The target is an acetyltransferase, with this sequence: MNIDILKECIRVEVIGRDHKFSWRKALTRTRHNRRKYFMFWWRVACYLYAKGGFKRRFARRIEEKLHRQYDVEIPLTVTIGPGLNLAHLSGIAITENCIIGKNLHIKQGVTIGLRTPAAQALIQIGDKVDIGCNSSILGGKITIGDNVTVGAHALVTKSIPPDSVYINQITPLIKQKCRAL

The starting antibody Fv, with each chain numbered sequentially, is: VH: EVQLVESGGGLVQPGGSLRLSCAASGFVIIASEMNWVRQAPGKGLEWVGEILNIAFEDTTHYAESVKGRFTISRDDSKNSLYLQMNSLKTEDTAVYYCARIYFYRFRSFGYDDYLDPWGQGTTVTVSS VL: DIVMTQTPLSLSVTPGQPASISCKSSQSLTLEYTGPYLNWVLQKPGQSPQRLIYEVSKRASGVPDRFSGSGSGTDFTLKISRVEAEDVGVYYCMQNFDDPTFGQGTKLEIK

The predicted pose of the binder on its target:
Amino acid sequence: MNIDILKECIRVEVIGRDHKFSWRKALTRTRHNRRKYFMFWWRVACYLYAKGGFKRRFARRIEEKLHRQYDVEIPLTVTIGPGLNLAHLSGIAITENCIIGKNLHIKQGVTIGLRTPAAQALIQIGDKVDIGCNSSILGGKITIGDNVTVGAHALVTKSIPPDSVYINQITPLIKQKCRAL
Amino acid sequence: EVQLVESGGGLVQPGGSLRLSCAASGFVIIASEMNWVRQAPGKGLEWVGEILNIAFEDTTHYAESVKGRFTISRDDSKNSLYLQMNSLKTEDTAVYYCARIYFYRFRSFGYDDYLDPWGQGTTVTVSS
Amino acid sequence: DIVMTQTPLSLSVTPGQPASISCKSSQSLTLEYTGPYLNWVLQKPGQSPQRLIYEVSKRASGVPDRFSGSGSGTDFTLKISRVEAEDVGVYYCMQNFDDPTFGQGTKLEIK
Repeated sequence: MNIDILKECIRVEVIGRDHKFSWRKALTRTRHNRRKYFMFWWRVACYLYAKGGFKRRFARRIEEKLHRQYDVEIPLTVTIGPGLNLAHLSGIAITENCIIGKNLHIKQGVTIGLRTPAAQALIQIGDKVDIGCNSSILGGKITIGDNVTVGAHALVTKSIPPDSVYINQITPLIKQKCRAL
Repeated sequence: EVQLVESGGGLVQPGGSLRLSCAASGFVIIASEMNWVRQAPGKGLEWVGEILNIAFEDTTHYAESVKGRFTISRDDSKNSLYLQMNSLKTEDTAVYYCARIYFYRFRSFGYDDYLDPWGQGTTVTVSS
Repeated sequence: DIVMTQTPLSLSVTPGQPASISCKSSQSLTLEYTGPYLNWVLQKPGQSPQRLIYEVSKRASGVPDRFSGSGSGTDFTLKISRVEAEDVGVYYCMQNFDDPTFGQGTKLEIK
């Protein structure tokens, strides 16, 4: 991650898409919003990690602080394009074996994880993907195309073509409770 | 089976150049940080450098002893790692290994078995 | 660079007896939730190095339970509860907190 990519991520995720980049504006916005605080420091940590040496030590300390403060497990080494939107900072886990495009939107309780050994896994996710709460995407080697919507409580273990909606088809059983006789 | 196989070693005079290759099989290197490590005859292991994964646009870092002389690159289409060695010195005589050094700290759904393979090594001898 | 110092540099052990190798780092490798960033690598005679222990105490796949790692901060230990003939080789500690560095190595031999 270079400085230009860092600034673009912060502009989109912390400041706002309609604004120019500004360090002062980014820091101001982090004071008002837990999500923006997490996104700002996570992206800064990714940048520092890429610098190596003592800056990587610094990145690991930021990562440590974020994991103490939030129930979010996103490694500094995972590829995620600009515009990541974490709707709620609760119960999120993402494997480093991912390549994720722009404008991923995920809700709470989402896992993007492995069901095979890491050496054989690669989960590719396109642009403008929306993942509903408490859904799991588990690879292997799978591809989720651009503009896919994954419904709430979904289990995804196979590739999904672009411009698709994936849902679990559930037929609920509703039974009236019997009154004691 | 996961394997890393180095090649391209040989005898070269001081000031010369060599290019080492590391072919990966059963292992996807695009998402991994890859390393070169060397071992001089009768000596311990010495880190040479790294190439970061695609998230960091293949950014490279080098040990001070080789900085400016060595270049690491990756060809994802061939699932291969390279070490270009220029301005070689007698001190560069060593067995060169490619390796993945484990850096992942988070687990996904109980799969904790990350393979950190080392290749078999290729020998570089720099002498007149 | 983070300097890794091993002791002893050579160790001769009677089969069935325990062995212990110390590793000290010039900086702390321990955080509360991430890491720890201390690993052990074994190079058996005539072979390439292989991972033995990661995150201080976690055994790599296929590593027997007679191998154990411990420590925190700057002080770390690898123990072998009962040394077997197949355990001969050179043991290296290695940090991955930043740019990887290795200890000098400890050569384990059978008496």

Every structure and binding effect here comes from predicting the complex and assessing its interface by computer, and none is measured.

The first step changes L to Y at position 115 of the heavy chain, in CDR-H3, where the leucine only grazes the target's A119. Computed binding stays about the same. The larger tyrosine rests against the target's A118 and A119, and light I2 picks up a contact with target R57. Alanines offer a ring little surface to bury, which may be why the extra contact counts for so little. The starting design remains the parent, the best design so far and the one the next change is made on.

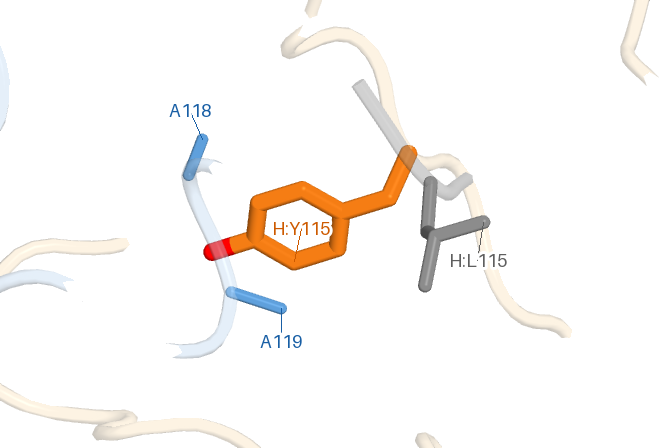
Heavy L to Y at position 115 beside target A118 and A119, with the old side chain in gray, the new one in orange and the target's residues in blue. Each close-up shows one of several predicted models, with close polar atoms joined by dashes; only those that persist from model to model count as bonds in the text.

Next comes F to Y at heavy position 106, also in CDR-H3. The phenylalanine lies against a polar patch of the target made of E63, H67 and E73. Computed binding holds level, so the parent stays. The tyrosine hydrogen-bonds to target E63, keeps H67 and E73, and reaches I74 and P75. A hydroxyl suits a glutamate, but both must give up water to pair, and that cost may cancel the gain.

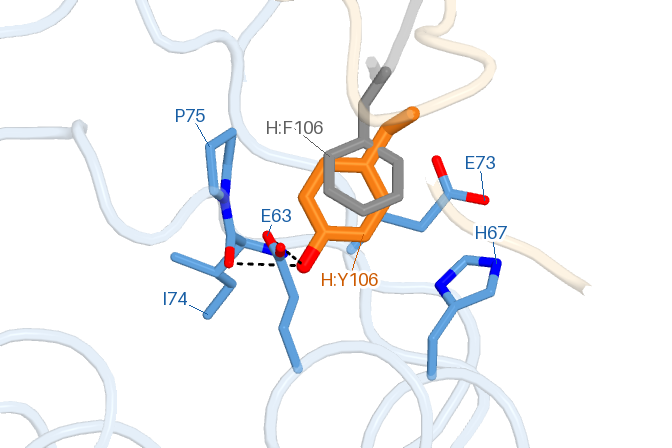
Heavy F to Y at position 106, with target E63, H67, E73, I74 and P75.

The same ring, with its contacts to target E63, H67 and E73, is removed by changing F to P at heavy position 106. There is no real shift in computed binding, and the change is set aside. Proline sits against target E73 and P75. Along the loop, heavy F103 gains contact with target T77 and E96, and heavy R105 with E96, while heavy Y111 loses its hydrogen bond to the backbone of target R115. Proline restricts the backbone, and the loop seems to adjust by trading contacts.

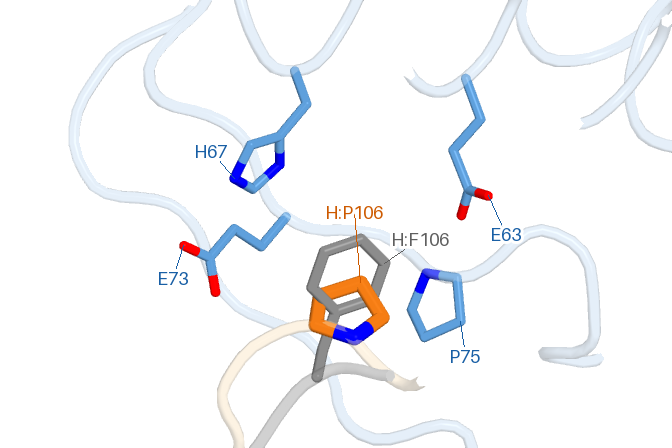
Heavy F to P at position 106, with target E63, H67, E73 and P75.

Changing F to M at heavy position 106 offers that same target patch a flexible, nonpolar side chain in place of the ring. Computed binding is essentially unchanged, and the parent keeps its phenylalanine. Methionine touches target E73 and P75, light I2 and Q27 settle against target R57, and heavy Y111 again loses its backbone hydrogen bond. An aromatic ring does not appear to be required here.

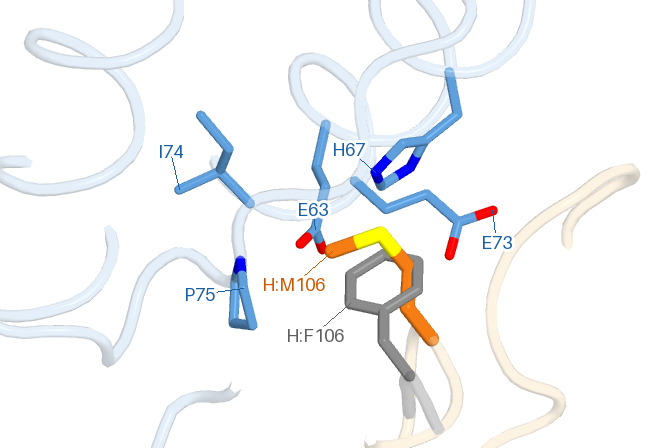
Heavy F to M at position 106, among target E63, H67, E73, I74 and P75.

One residue along, the step is R to H at heavy position 107. The arginine makes only glancing contact with target E73. Computed binding neither rises nor falls appreciably, so the histidine is not kept. It just brushes target E73 and T95. Although arginine can pair with glutamate, this one has no steady salt bridge in the model, so there is probably little to lose.

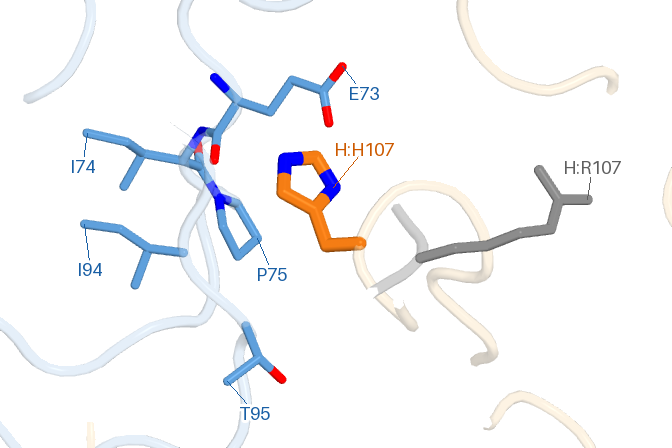
Heavy R to H at position 107, near target E73, I74, P75, I94 and T95.

Over in CDR-L1, the change is Y to Q at light position 33. The tyrosine leans on E64 and R68 in a target helix, and its backbone hydrogen-bonds to E64. Computed binding comes out much as before, and the parent stands. Glutamine preserves those contacts and also touches target H67. Elsewhere, heavy Y104 gains a hydrogen bond to target E63 as heavy Y111 loses its bond to R115. Glutamine's length may be enough to stand in for the ring, and the backbone bond needs no particular side chain.

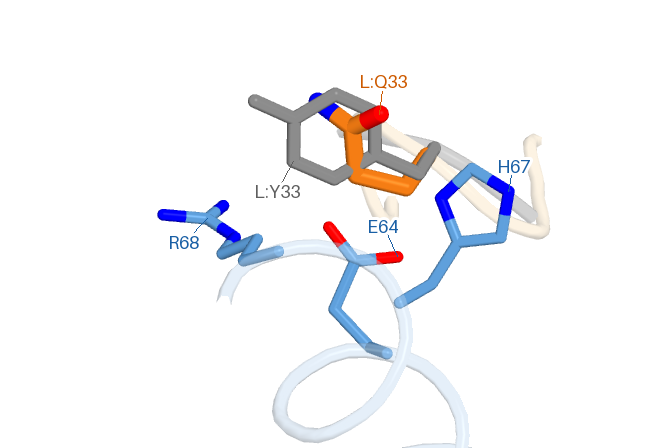
Light Y to Q at position 33, against target E64, H67 and R68.

Back in CDR-H3, F to H at heavy position 106 puts a smaller, polar ring where phenylalanine meets target E63, H67 and E73. Computed binding stays where it is, as does the parent. The histidine leaves those partners for target T95, and heavy V28 gains a contact with target Q120. With tyrosine, proline, methionine and histidine all faring alike, this position probably contributes little that is specific.

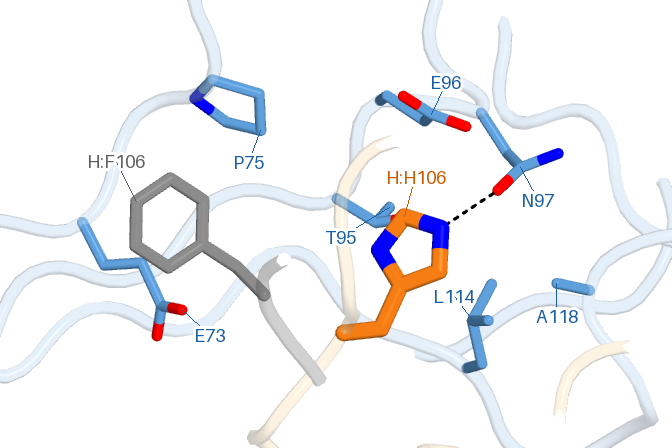
Heavy F to H at position 106, with nearby target residues including E73, P75, T95 and E96.

The next step changes S to R at heavy position 108, where the small serine sits against target L114. The result is a draw in computed binding, and serine stays. Arginine forms a salt bridge with target D71 but gives up the L114 contact. The charge pairing may only just repay that loss and the cost of pinning down a long, flexible side chain.

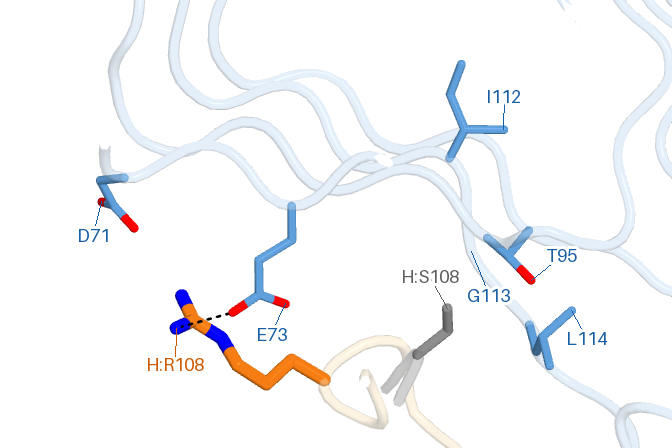
Heavy S to R at position 108, with target residues including D71, E73 and L114.

In CDR-H2, the change is F to T at heavy position 56. This phenylalanine spreads across the target's M1, C46, Y49, A50 and T77. Computed binding shows no clear change, and the parent is retained. Of those partners, threonine touches only A50, while light I2 gains contact with target R57. Losing so much packing without a penalty suggests that phenylalanine gets little out of this site, however well surrounded it looks.

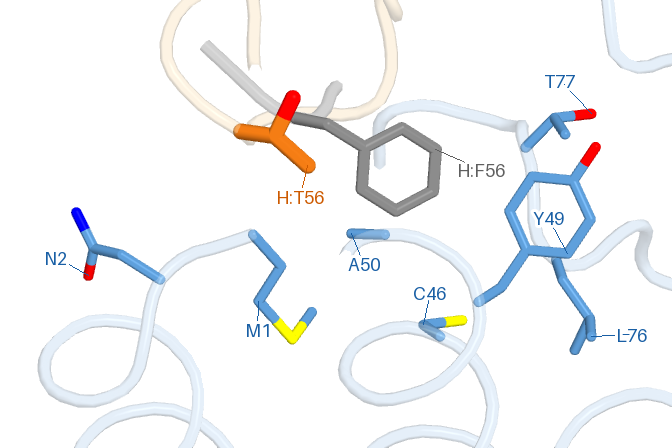
Heavy F to T at position 56, with target residues including M1, C46, Y49, A50 and T77.

In CDR-H1, the step is A to I at heavy position 31, where the alanine scarcely reaches target L122. Computed binding goes up, and this design becomes the parent. Isoleucine fits against target N97, I99 and L122. The likely reason is that a larger, branched hydrocarbon covers nonpolar surface on I99 and L122 that a methyl group leaves open. Heavy I54 already touches target I99, so the change extends an existing hydrophobic contact.

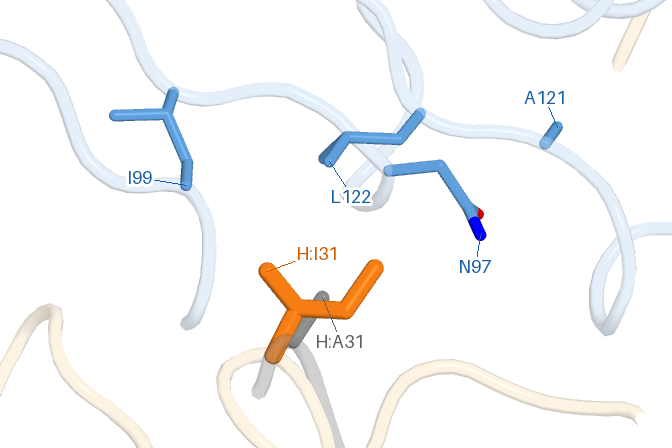
Heavy A to I at position 31, with target N97, I99, A121 and L122.

With heavy I31 in place, the next change is L to H at heavy position 52 in CDR-H2. The leucine rests on target A50. Computed binding goes down, so leucine stays. The histidine touches target Y49 and A50 and hydrogen-bonds to R56, and light T34 gains contact with target H67, so the contacts alone don't explain the drop. Burying a polar ring may cost more than the bond returns, or it may compete with heavy E50, which forms a salt bridge to the same arginine.

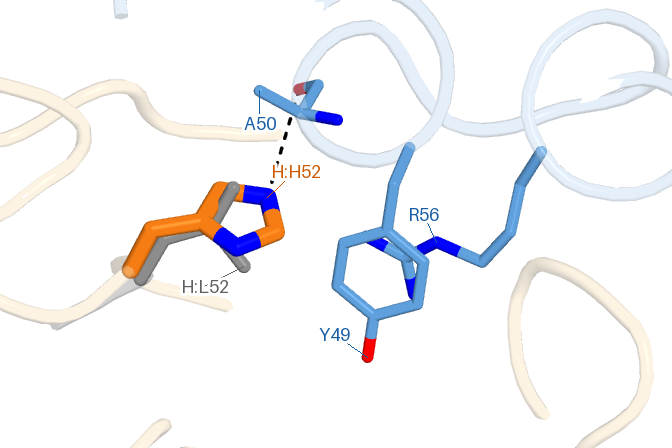
Heavy L to H at position 52, beside target Y49, A50 and R56.

Changing Y to A at light position 33 trims away a ring that, in the current parent, lies along target E64, H67 and R68. Computed binding is about level, and the change is not carried forward. Alanine keeps the backbone hydrogen bond to target E64 and still touches H67. Farther off, heavy R100 gains a salt bridge to target E96, and heavy Y102 meets target T77. Taken with the glutamine result, this suggests that the backbone matters more here than the side chain, though the distant gains could mask a small loss.

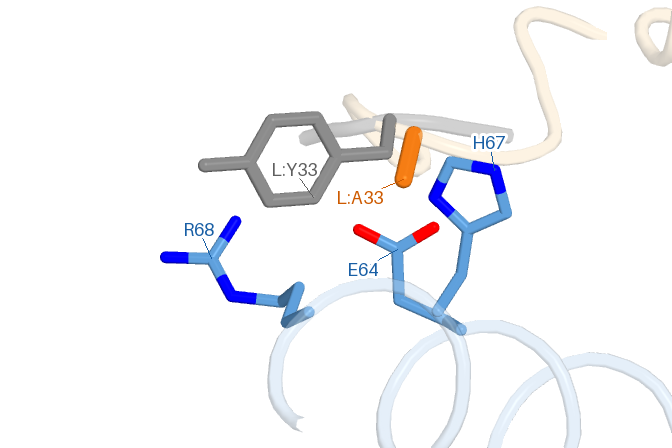
Light Y to A at position 33, against target E64, H67 and R68.

The following step is F to H at heavy position 56, where the parent's phenylalanine contacts target C46, Y49, A50 and T77. Computed binding goes up, and the histidine joins heavy I31 in a new parent. It keeps the packing against target C46, Y49 and A50 and adds hydrogen bonds to the backbone of M1 and L76. Its neighbors engage too: heavy A55 forms a backbone-to-backbone hydrogen bond with target M1, and heavy E57 touches M1 and bonds to its backbone.

This site seems to suit a ring that can also hydrogen-bond. Phenylalanine supplies only the ring and threonine only the polar group, whereas histidine has both.

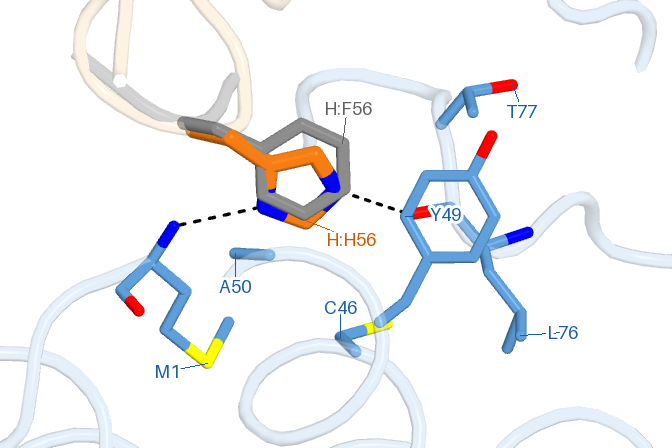
Heavy F to H at position 56, among target M1, C46, Y49, A50, L76 and T77.

Next door, the change is A to M at heavy position 55. The alanine nestles against target T79, and its backbone hydrogen-bonds to both T79 and M1. Computed binding goes down sharply, and the parent keeps alanine. Methionine touches target V78 and T79 and holds the bond to M1, but the bond to T79 is gone. Heavy E57 also lets go of target M1 and bonds to N2 instead. The longer side chain probably cannot fit without pushing the loop out of its close seat on the target.

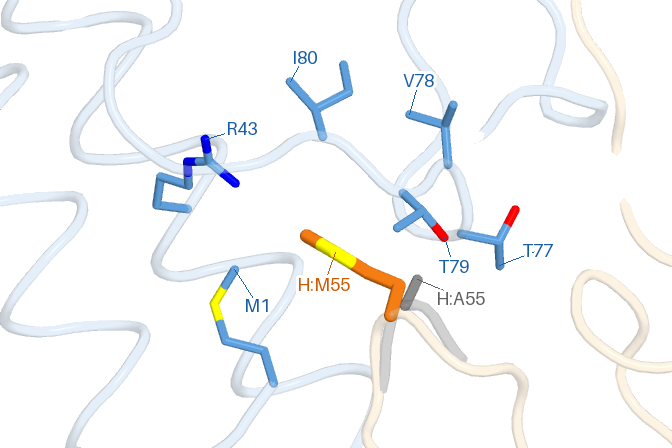
Heavy A to M at position 55, with target residues including M1, T77, V78 and T79.

In CDR-H3, Y to K at heavy position 114 replaces a tyrosine that has no lasting contact with the target. Computed binding hardly moves, leaving the parent as it is. Lysine finds no steady partner either, although heavy Y102 now touches and hydrogen-bonds to target E96. The position likely lies too far outside the interface for its side chain to matter much.

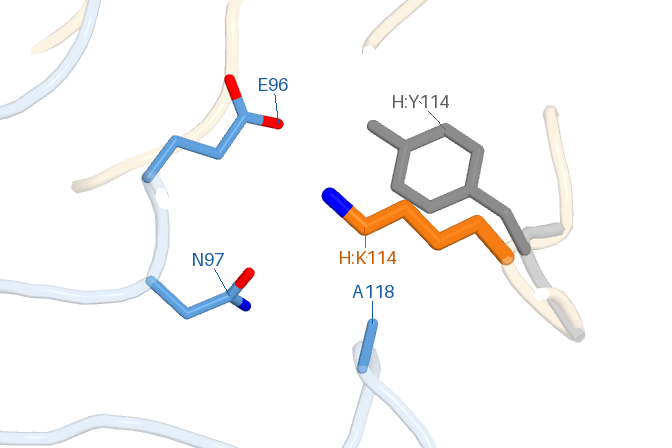
Heavy Y to K at position 114, with target E96, N97 and A118.

The best design overall carries two heavy-chain changes, A to I at position 31 and F to H at position 56. Its computed binding is far above that of the starting design, and its interface is predicted with confidence.

Its sequence is: VH: EVQLVESGGGLVQPGGSLRLSCAASGFVIIISEMNWVRQAPGKGLEWVGEILNIAHEDTTHYAESVKGRFTISRDDSKNSLYLQMNSLKTEDTAVYYCARIYFYRFRSFGYDDYLDPWGQGTTVTVSS VL: DIVMTQTPLSLSVTPGQPASISCKSSQSLTLEYTGPYLNWVLQKPGQSPQRLIYEVSKRASGVPDRFSGSGSGTDFTLKISRVEAEDVGVYYCMQNFDDPTFGQGTKLEIK

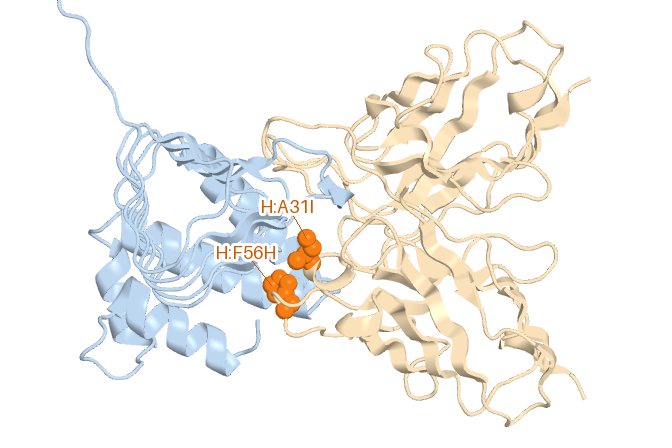
The whole final complex, with the target in pale blue, the binder in pale orange and the changed side chains, heavy I31 and H56, as orange spheres.

Against this target, the predictions favor a careful fit in CDR-H1 and CDR-H2. Heavy position 31 does better with a branched nonpolar side chain that reaches target I99 and L122. Heavy 56 does best with a polar ring that can lie against target C46, Y49 and A50 while bonding to nearby backbone. Judging from a single substitution at each, heavy 55 is best kept small, so that its backbone can reach target T79, and heavy 52 is best kept nonpolar against target A50.

The rest of the modelled interface rests largely on contacts that these steps leave untested. Heavy E33 hydrogen-bonds to target Y49, and the aromatic heavy F109 and Y111 cover target T111, L138 and the stretch from L114 to P117. Acidic side chains at heavy E50, light D98 and light E32 pair with the target's R56, R57 and R68, respectively. The backbones of CDR-L1 and CDR-L3 hold target E64 and R60.

Heavy 106, 107, 108, 114 and 115 and light 33 tolerate the changes tried but gain nothing clear from them, even when a new hydrogen bond or salt bridge appears. The predictions instead favor adding contact while preserving the packing and backbone bonds already in place, and they argue against bulk at heavy 55 or a polar ring at heavy 52.